Side-chain edits in a minibinder against a Panagrolaimus glycine N-acyltransferase-like protein

The starting design is a 63-residue minibinder that meets its target, a glycine N-acyltransferase-like protein from Panagrolaimus, with a helix, a strand and a loop.

Target sequence: MSKEQQTQLLNECGNGINLPEGYFFDDISSQSDMDVIIDTWKYGDKSEMKIIEAYIKNMPFSMIRESATEKPVSFEHSDNRGCLAHLFTLEQHRNKGLGSAVEKTICFKLIKNKIIPFKFIEISNSEVLESTLRSKYWTLWENSNGPVCHDWVRAEDKIIA

Starting binder sequence: MKKFIIDLDPTDGDDDDDGFVVTMRREGDRYRARIRYNAKLFTPEFLEIFQSNARQALKLLAQ

This is the structural model for those sequences.
């Protein structure tokens, strides 16, 4: 996220982000909230889950609850790099802009903590890549060889394993 | 006052975990982060950003 994009996000999101009716932003308040979030992360081992819980508790984090149940339905956390991780929305709550709202909110918190938001997108995930490239808040990072790209095959192998 | 130390650890870029990885540890009254990164991908400007981010993250995680 460029310096200009960070300033723009702070200005546009400083008064809050509107949500569809029946949803609200909230903080983690119990182990039940943590359990919902971690349960959507099915492929890590137990030591990775403890590290992820530490990130959720201590690093900038964003979560939306459904008003009817007060349960978490959309969330994203950041890791020890300030990298966005695990943007997830429960299937029945998708396609309502909740994921976008969660990501804008965590980016706002990161910038307020003087952390420059960044993320990795799998090149095989064309929908997410295309939507991110259309976004006014994101810039593709480049070096002398073009867009910065790392080994997707090895990363995908770790996810499968 | 807590002291925070950031070390850079460049790699050749053919690692299984390319991109960059931050490991953090406590050393007595100091907190240290090691940034392992692919030296073929990242310019000095990006490295300055990564060091700044790791320092702020270390402060939050060391609370």
């Amino acid at each position: 996220m460029s310096k200009e994009q960070q300033t723009q996000l702070l200005n546009e999101c400083g008064n809050g982000i509107n949500l569809p009716e029946g949803y609200f932003f909230d903080d983690i308040s119990s182990q039940s909230d943590m359990d919902v979030i971690i349960d959507t992360w099915k492929y890590g081992d137990k030591s990775e889950m403890k590290i992820i819980e530490a990130y959720i508790k201590n690093m900038p984090f964003s979560m939306i609850r459904e008003s009817a149940t007060e349960k978490p339905v959309s969330f994203e956390h950041s890791d020890n790099r300030g990298c966005l991780a695990h943007l997830f929305t429960l299937e029945q709550h998708r396609n309502k802009g909740l994921g976008s709202a969660v990501e804008k909110t965590i980016c706002f918190k990161l910038i307020k903590n003087k952390i420059i938001p960044f993320k990795f997108i799998e090149i095989s995930n064309s929908e997410v890549l295309e939507s991110t490239l259309r976004s006014k808040y994101w810039t593709l990072w480049e070096n002398s060889n073009g867009p910065v790209c790392h080994d997707w095959v090895r990363a995908e192998d770790k996810i499968i394993a | 006052m807590k002291k925070f130390i950031i070390d850079l650890d460049p790699t050749d870029g053919d690692d299984d975990d390319d991109g960059f990885v931050v490991t953090m540890r406590r050393e007595g009254d100091r907190y240290r982060a090691r940034i392992r990164y692919n030296a073929k991908l990242f310019t000095p400007e990006f490295l300055e950003i990564f060091q700044s981010n790791a320092r702020q993250a270390l402060k939050l995680l060391a609370q």

The binder's helix runs from Phe46 and Phe50, beside target Trp141, past target Ile116 and Ile115, to Leu60 and Leu61, beside target Met59. Its second strand forms backbone hydrogen bonds with target Asn80 and Arg81, and the loop before the helix rests on target Val148 and His150.

Every structure and binding outcome here is a computer prediction, with nothing measured at the bench. Each design makes one edit to the template, meaning the best binder so far.

1. Q: Binder Leu61, near the end of the helix, touches target Tyr55, Met59 and Asn80. Is Leu61 to Phe predicted to enhance affinity, reduce it or be neutral? A: The prediction is enhanced affinity, and Phe61 enters the template. The ring keeps leucine's partners and adds target Asn58, although binder Ala57 loses touch with target Asn80. A broader, flatter side chain probably covers this patch more fully.

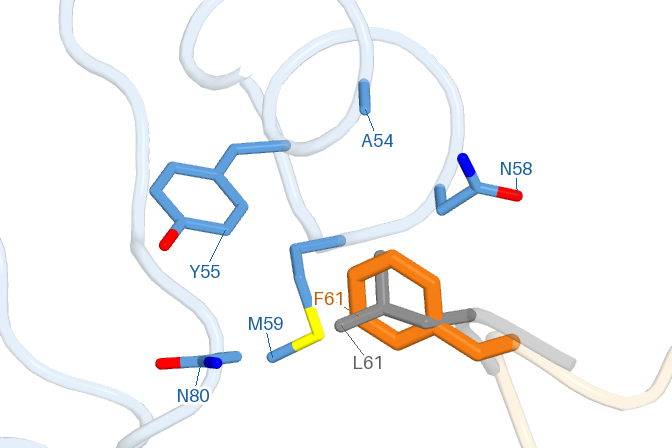
Leu61 to Phe near target Tyr55, Asn58, Met59 and Asn80, with the old side chain gray, the new one orange and target residues blue. Dashes in these pictures mark polar contacts in a single prediction; some don't hold up in repeat predictions, and the text doesn't count them.

2. Q: Binder Phe20, on the second strand, lies against target Arg81 and Phe118 and makes a backbone hydrogen bond to Arg81. How is the Phe20 to Tyr design expected to bind compared with the template? A: Its predicted binding is about the same, so Phe20 stays. Tyrosine reproduces the contacts, and its hydroxyl seems to find no useful partner.

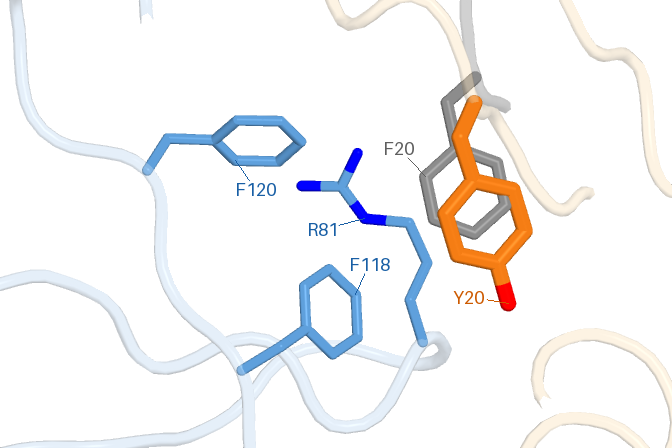
Phe20 to Tyr, shown with target Arg81, Phe118 and Phe120.

3. Q: Binder Ala57, in the helix, touches target Met59. What does Ala57 to Asp predict for target engagement? A: Probably much weaker engagement, and the edit is dropped. The model cannot place this binder reliably, leaving no new contacts to read. A plausible cause is that a larger, charged group must shed water to fit where a methyl met methionine.

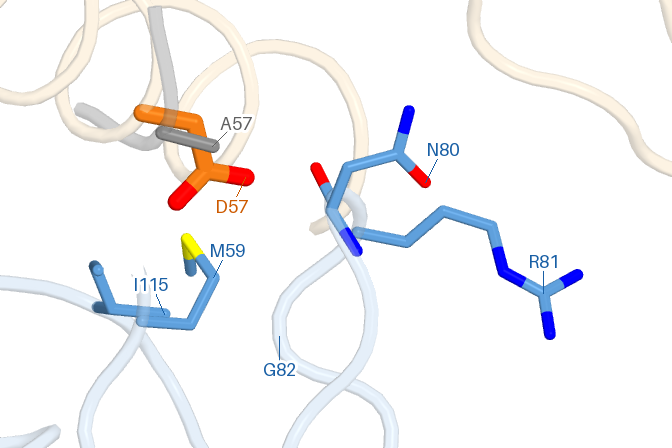
Ala57 to Asp, shown with target Met59, Asn80 and Ile115.

4. Q: Binder Ile49, in the helix, sits against target Ile116 and Trp141. How would you classify the predicted effect of Ile49 to Trp on affinity? A: It is strongly affinity-reducing in the model, so Ile49 stays. No dependable arrangement of the complex emerges. Both residues are hydrophobic, which suggests that the indole is too bulky for the space isoleucine fills.

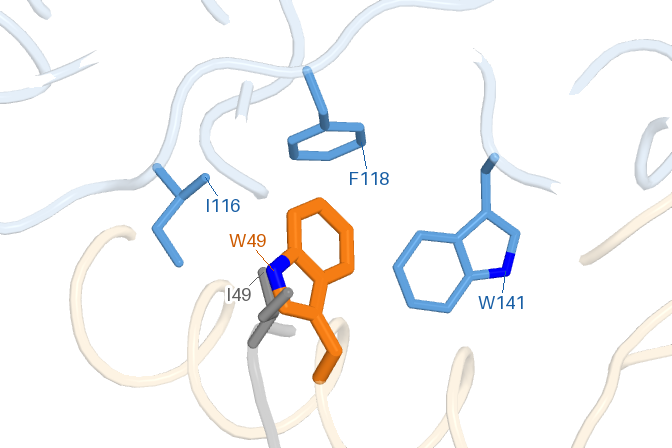
Ile49 to Trp, shown with target Ile116, Phe118 and Trp141.

5. Q: In the template, binder Asn53 reaches from mid-helix to hydrogen-bond with the backbone of target Arg81 and Ile116, while touching Ile115 and Ile116. Describe the expected binding after Asn53 to Gln. A: The design is predicted to bind far more weakly and is set aside. Its position on the target is uncertain. Glutamine offers the same amide on a longer arm, so it may overshoot backbone partners that have little freedom to move.

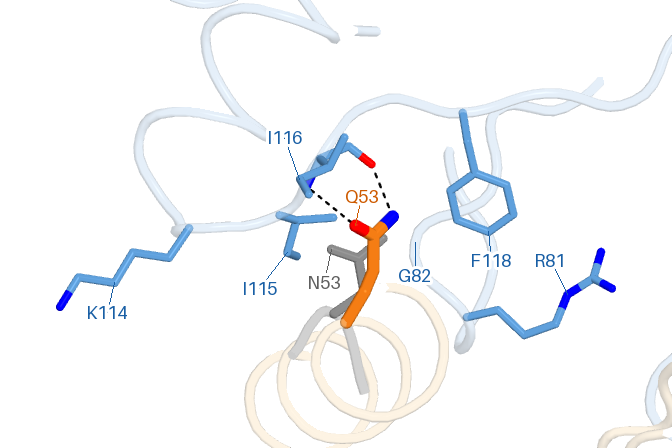
Asn53 to Gln, shown with target Arg81, Ile115 and Ile116.

6. Q: Binder Val22, on the second strand, touches target Asn80 and Arg81, with a backbone hydrogen bond to Asn80. Predict the consequence of Val22 to Tyr. A: Engagement is probably much weaker, and Val22 stays. Tyrosine still touches both residues, but the binder shifts and that hydrogen bond disappears. Binder Phe20 loses its bond to target Arg81 and its contact with Phe118, while binder Leu41 leaves target Val148. The large ring appears to pry the strand away from its backbone partners.

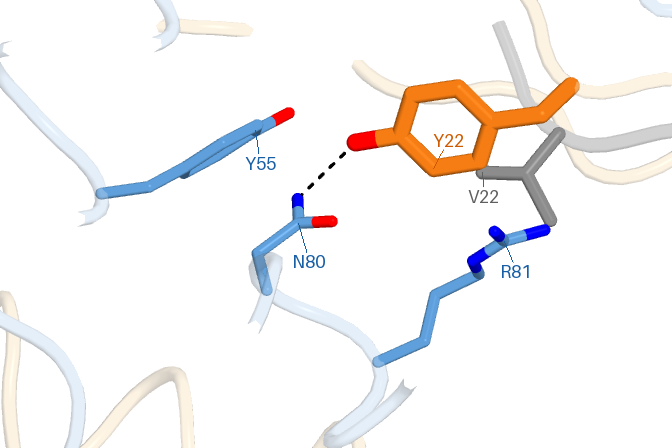
Val22 to Tyr near target Tyr55, Asn80 and Arg81, with the old binder overlaid on the new pose.

7. Q: Binder Phe46, early in the helix, rests on target Trp141. Should Phe46 to His be classed as enhancing, reducing or neutral for predicted affinity? A: Enhancing, by the computation, and His46 joins the template. Histidine still meets Trp141, while the preceding binder loop resettles: Phe42 gains target Trp141 and Val148, and Leu41 trades Val148 for His150. A smaller, more polar residue may suit this spot and leave the loop more room.

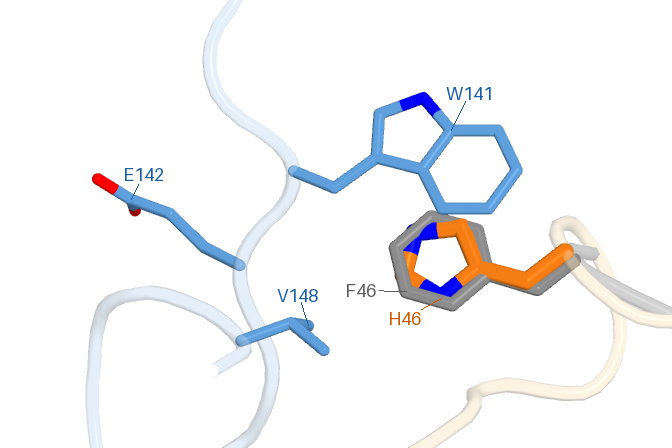
Phe46 to His, shown with target Trp141, Glu142 and Val148.

8. Q: Binder Leu60, late in the helix, touches target Met59 and Asn113. How should the Leu60 to Asn design bind relative to the template? A: It is predicted to bind about as well, and Leu60 is retained. Asparagine keeps the Met59 contact and hydrogen-bonds to Asn113. It is close to leucine in size, and the new bond may offset the loss of hydrophobic surface.

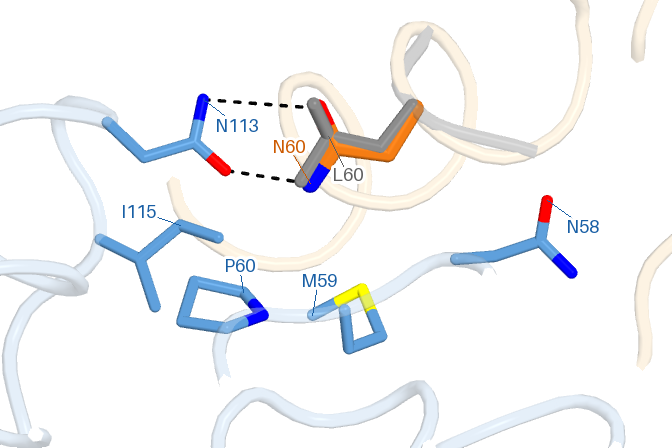
Leu60 to Asn, shown with target Met59 and Asn113.

9. Q: Binder Phe20 sets its ring against target Arg81 and Phe118, and its backbone bonds to Arg81. What is the likely consequence of Phe20 to Val for engagement? A: Stronger engagement is predicted, and Val20 is carried forward. Valine keeps only the backbone bond, and binder Phe61 loses target Asn80. However, binder Asp18 gains a salt bridge to target Arg81 and a contact with Phe120, and binder Phe50 reaches target Phe118. Valine suits a strand, and removing the ring, which tyrosine preserved, seems to let these neighbors move in.

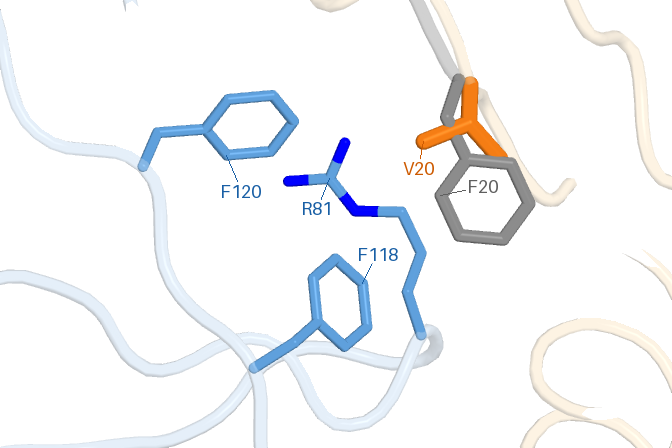
Phe20 to Val, shown with target Arg81, Phe118 and Phe120.

10. Q: Binder Ala57 now touches both target Met59 and Asn80. Classify Ala57 to Trp by its expected effect on affinity. A: It is predicted to reduce affinity and is not kept. Tryptophan reaches target Met59, Pro60 and Ile115, but binder Val22 and Met24 no longer nestle against target Asn80, and binder Leu60 leaves Met59. Together with the aspartate result, this suggests a tight space where a larger residue displaces its neighbors.

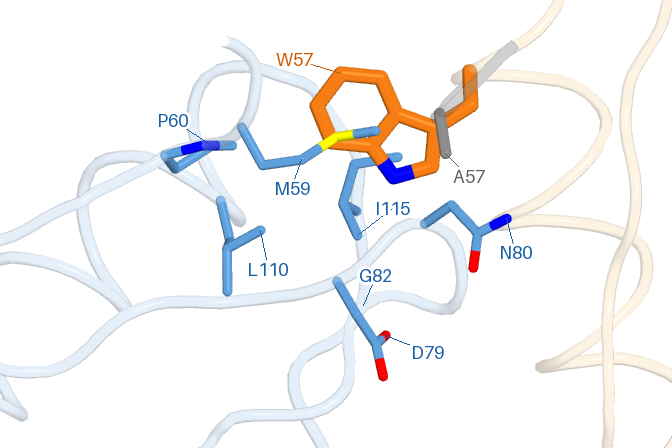
Ala57 to Trp, shown with target Met59, Pro60, Asn80 and Ile115.

11. Q: Binder Asp18, in the loop before the second strand, forms a salt bridge with target Arg81, touches Phe120 and makes a backbone hydrogen bond to His150. How does modelled binding compare after Asp18 to Met? A: It is about level with the template, which keeps Asp18. Methionine gives up those interactions and lies against target Trp152. The hydrophobic contact may compensate, or the salt bridge may be worth little; either way, the bridge looks dispensable.

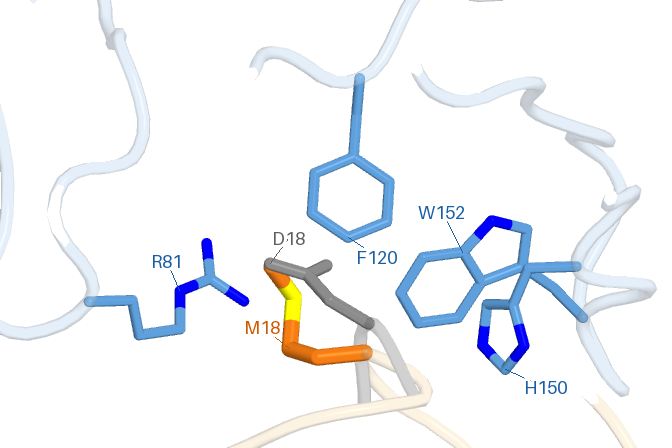
Asp18 to Met, shown with target Arg81, Phe120, His150 and Trp152.

12. Q: Binder Phe42, in the loop before the helix, contacts target Trp141 and Val148. Predict how Phe42 to Met affects engagement. A: Engagement is probably weaker, so Phe42 stays. Methionine finds no consistent partner. Binder Asp17 also loses its backbone bond to target His150, and binder Asp18 loses its salt bridge and its Phe120 contact, though it gains packing against His150. A rigid ring likely steadies this region better than a flexible chain.

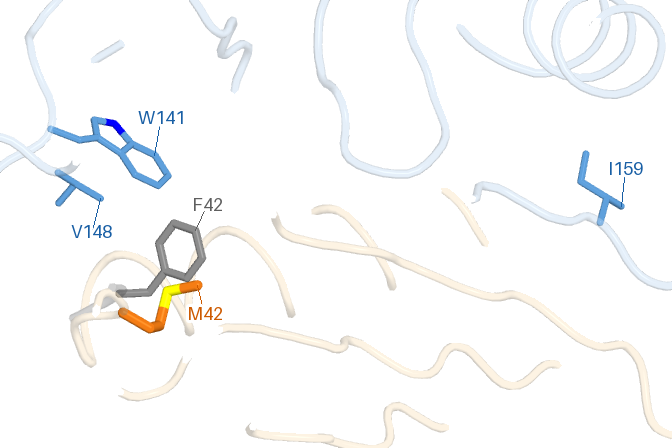
Phe42 to Met, shown with target Trp141 and Val148.

13. Q: Binder His46 lies against target Trp141. Is His46 to Asp computed to be affinity-enhancing, affinity-reducing or neutral? A: It is predicted to be neutral, and His46 remains. Aspartate touches and hydrogen-bonds to target Trp141 and Asn143, and binder Asp17 gains a backbone bond to target Trp152, but binder Phe42 loses Trp141. These changes may cancel. With both histidine and aspartate accepted, the position seems to favor modest size and polarity without requiring a ring.

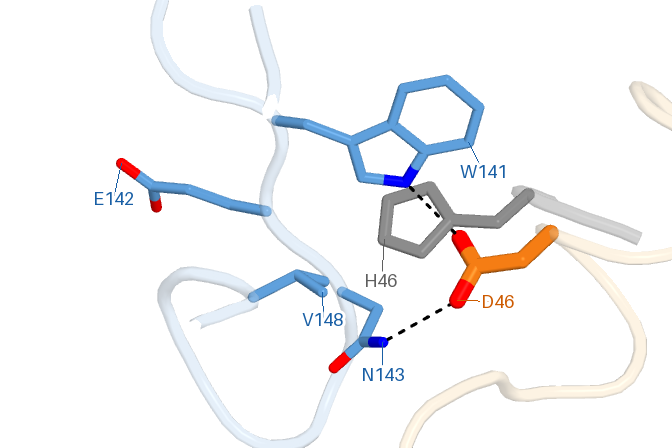
His46 to Asp, shown with target Trp141 and Asn143.

14. Q: Binder Ala57 faces target Met59 and Asn80 from within the helix. Describe the expected binding of the Ala57 to Pro design. A: It is predicted to bind far more weakly than the template and is discarded. The binder moves, proline makes no lasting contact, and binder Val22 and Met24 stop packing against target Asn80. Proline lacks the backbone hydrogen that a helix uses, so this position probably needs helical geometry as well as small size.

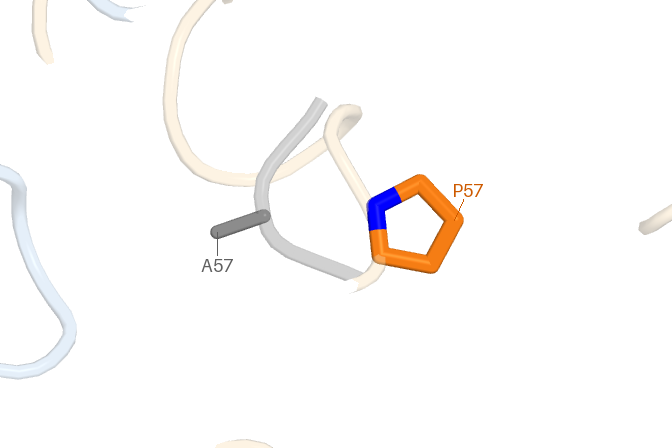
Ala57 to Pro, with the old binder overlaid on the new pose and no target residue near enough to draw.

15. Q: Binder Leu60 sits beside target Met59 and Asn113. What consequence would you predict for Leu60 to Phe? A: Probably weaker engagement, and the template is unchanged. The ring adds target Asn58, Pro60 and Ile115 to leucine's partners, and binder Phe61 regains target Asn80, while binder Asp18 loses target Phe120. These contacts do not readily explain the decline. Since asparagine is tolerated, the extra bulk may be responsible.

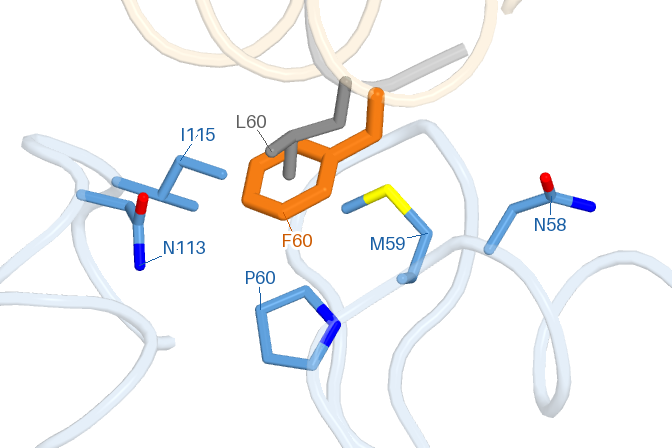
Leu60 to Phe, shown with target Asn58, Met59, Pro60, Asn113 and Ile115.

16. Q: Binder Leu60 meets target Met59 and Asn113 from the helix's last turns. Classify the predicted effect of Leu60 to Pro on affinity. A: The computed affinity falls sharply, so Leu60 stays. Proline has no stable contact with the target, and binder Val22 and Ala57 both lose packing against target Asn80. It likely distorts the helix end and disturbs the nearby interface.

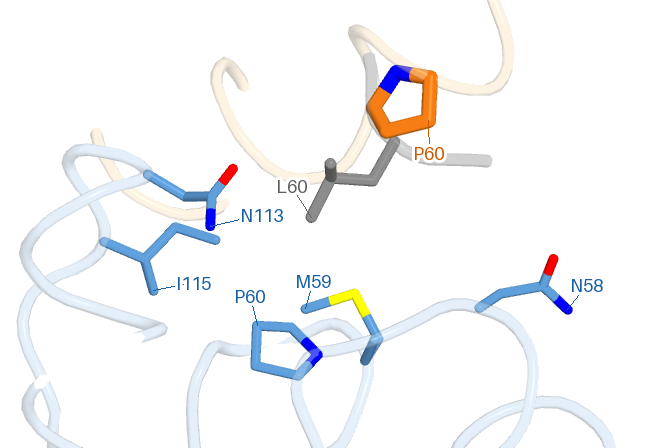
Leu60 to Pro, shown with target Met59, Pro60 and Asn113.

17. Q: Binder Asp17, in the acidic loop, makes a backbone hydrogen bond to target His150. How is the Asp17 to Asn design expected to compare with the template? A: Predicted binding is essentially unchanged, and Asp17 is kept. Asparagine makes the same bond. Because the backbone supplies it, the side chain's charge probably matters little.

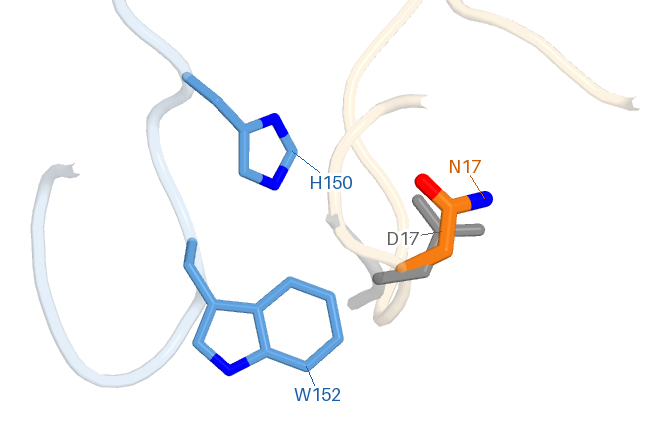
Asp17 to Asn, shown with target His150 and Trp152.

18. Q: Binder Leu60 touches target Met59 and Asn113, next to binder Phe61. Predict the consequence of Leu60 to Trp for engagement. A: Engagement is probably much weaker, and the edit is dropped. The indole adds target Pro60 and Ile115, but Phe61 loses target Tyr55, Asn58 and Met59. Tryptophan appears to crowd out its neighbor, consistent with a penalty that grows as side chains exceed leucine's size.

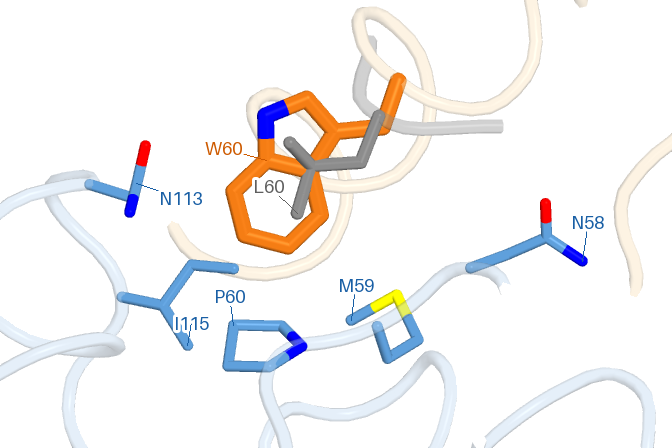
Leu60 to Trp, shown with target Asn58, Met59, Pro60, Asn113 and Ile115.

The best binder overall is design 9, which carries Leu61 to Phe, Phe46 to His and Phe20 to Val. It is predicted to bind far better than the starting design, with a confidently modelled interface.

Final binder sequence: MKKFIIDLDPTDGDDDDDGVVVTMRREGDRYRARIRYNAKLFTPEHLEIFQSNARQALKLFAQ

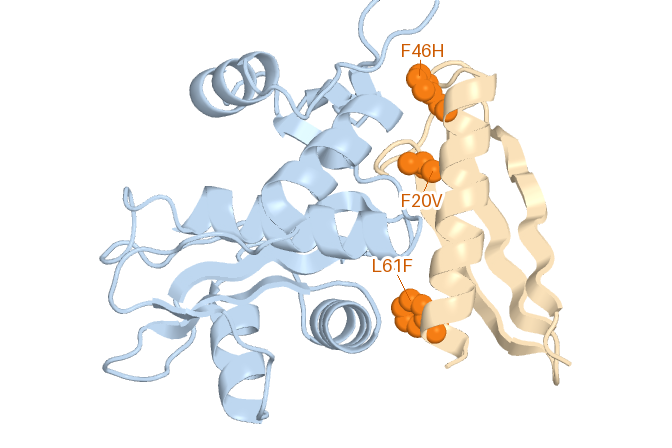
The whole final complex, with the target pale blue, the binder pale orange and the side chains that differ from the start as orange spheres.

The predictions favor a binder whose helix and strand sit close against this target. In the helix, they favor Ile49 against target Ile116 and Trp141, Asn53 for its reach to the backbone of target Arg81 and Ile116, and a small Ala57 beside target Met59 and Asn80. Binder position 60 does best with a medium-sized residue, leucine or asparagine, while position 61 benefits from phenylalanine against target Tyr55, Asn58 and Met59.

On the strand, compact valines at binder positions 20 and 22 suit the backbone bonding to target Arg81 and Asn80. Around target Trp141, the predictions favor the ring of binder Phe42 and a smaller polar residue, histidine or aspartate, at position 46. Binder loop positions 17 and 18 each tolerate losing their charge.

The choices to avoid, by these predictions, are large rings at binder positions 22, 49, 57 and 60, proline at 57 or 60, aspartate at 57, a longer amide at 53 and methionine at 42. A side chain that touches more of the target can still lower predicted affinity, especially when its neighbors lose their own contacts.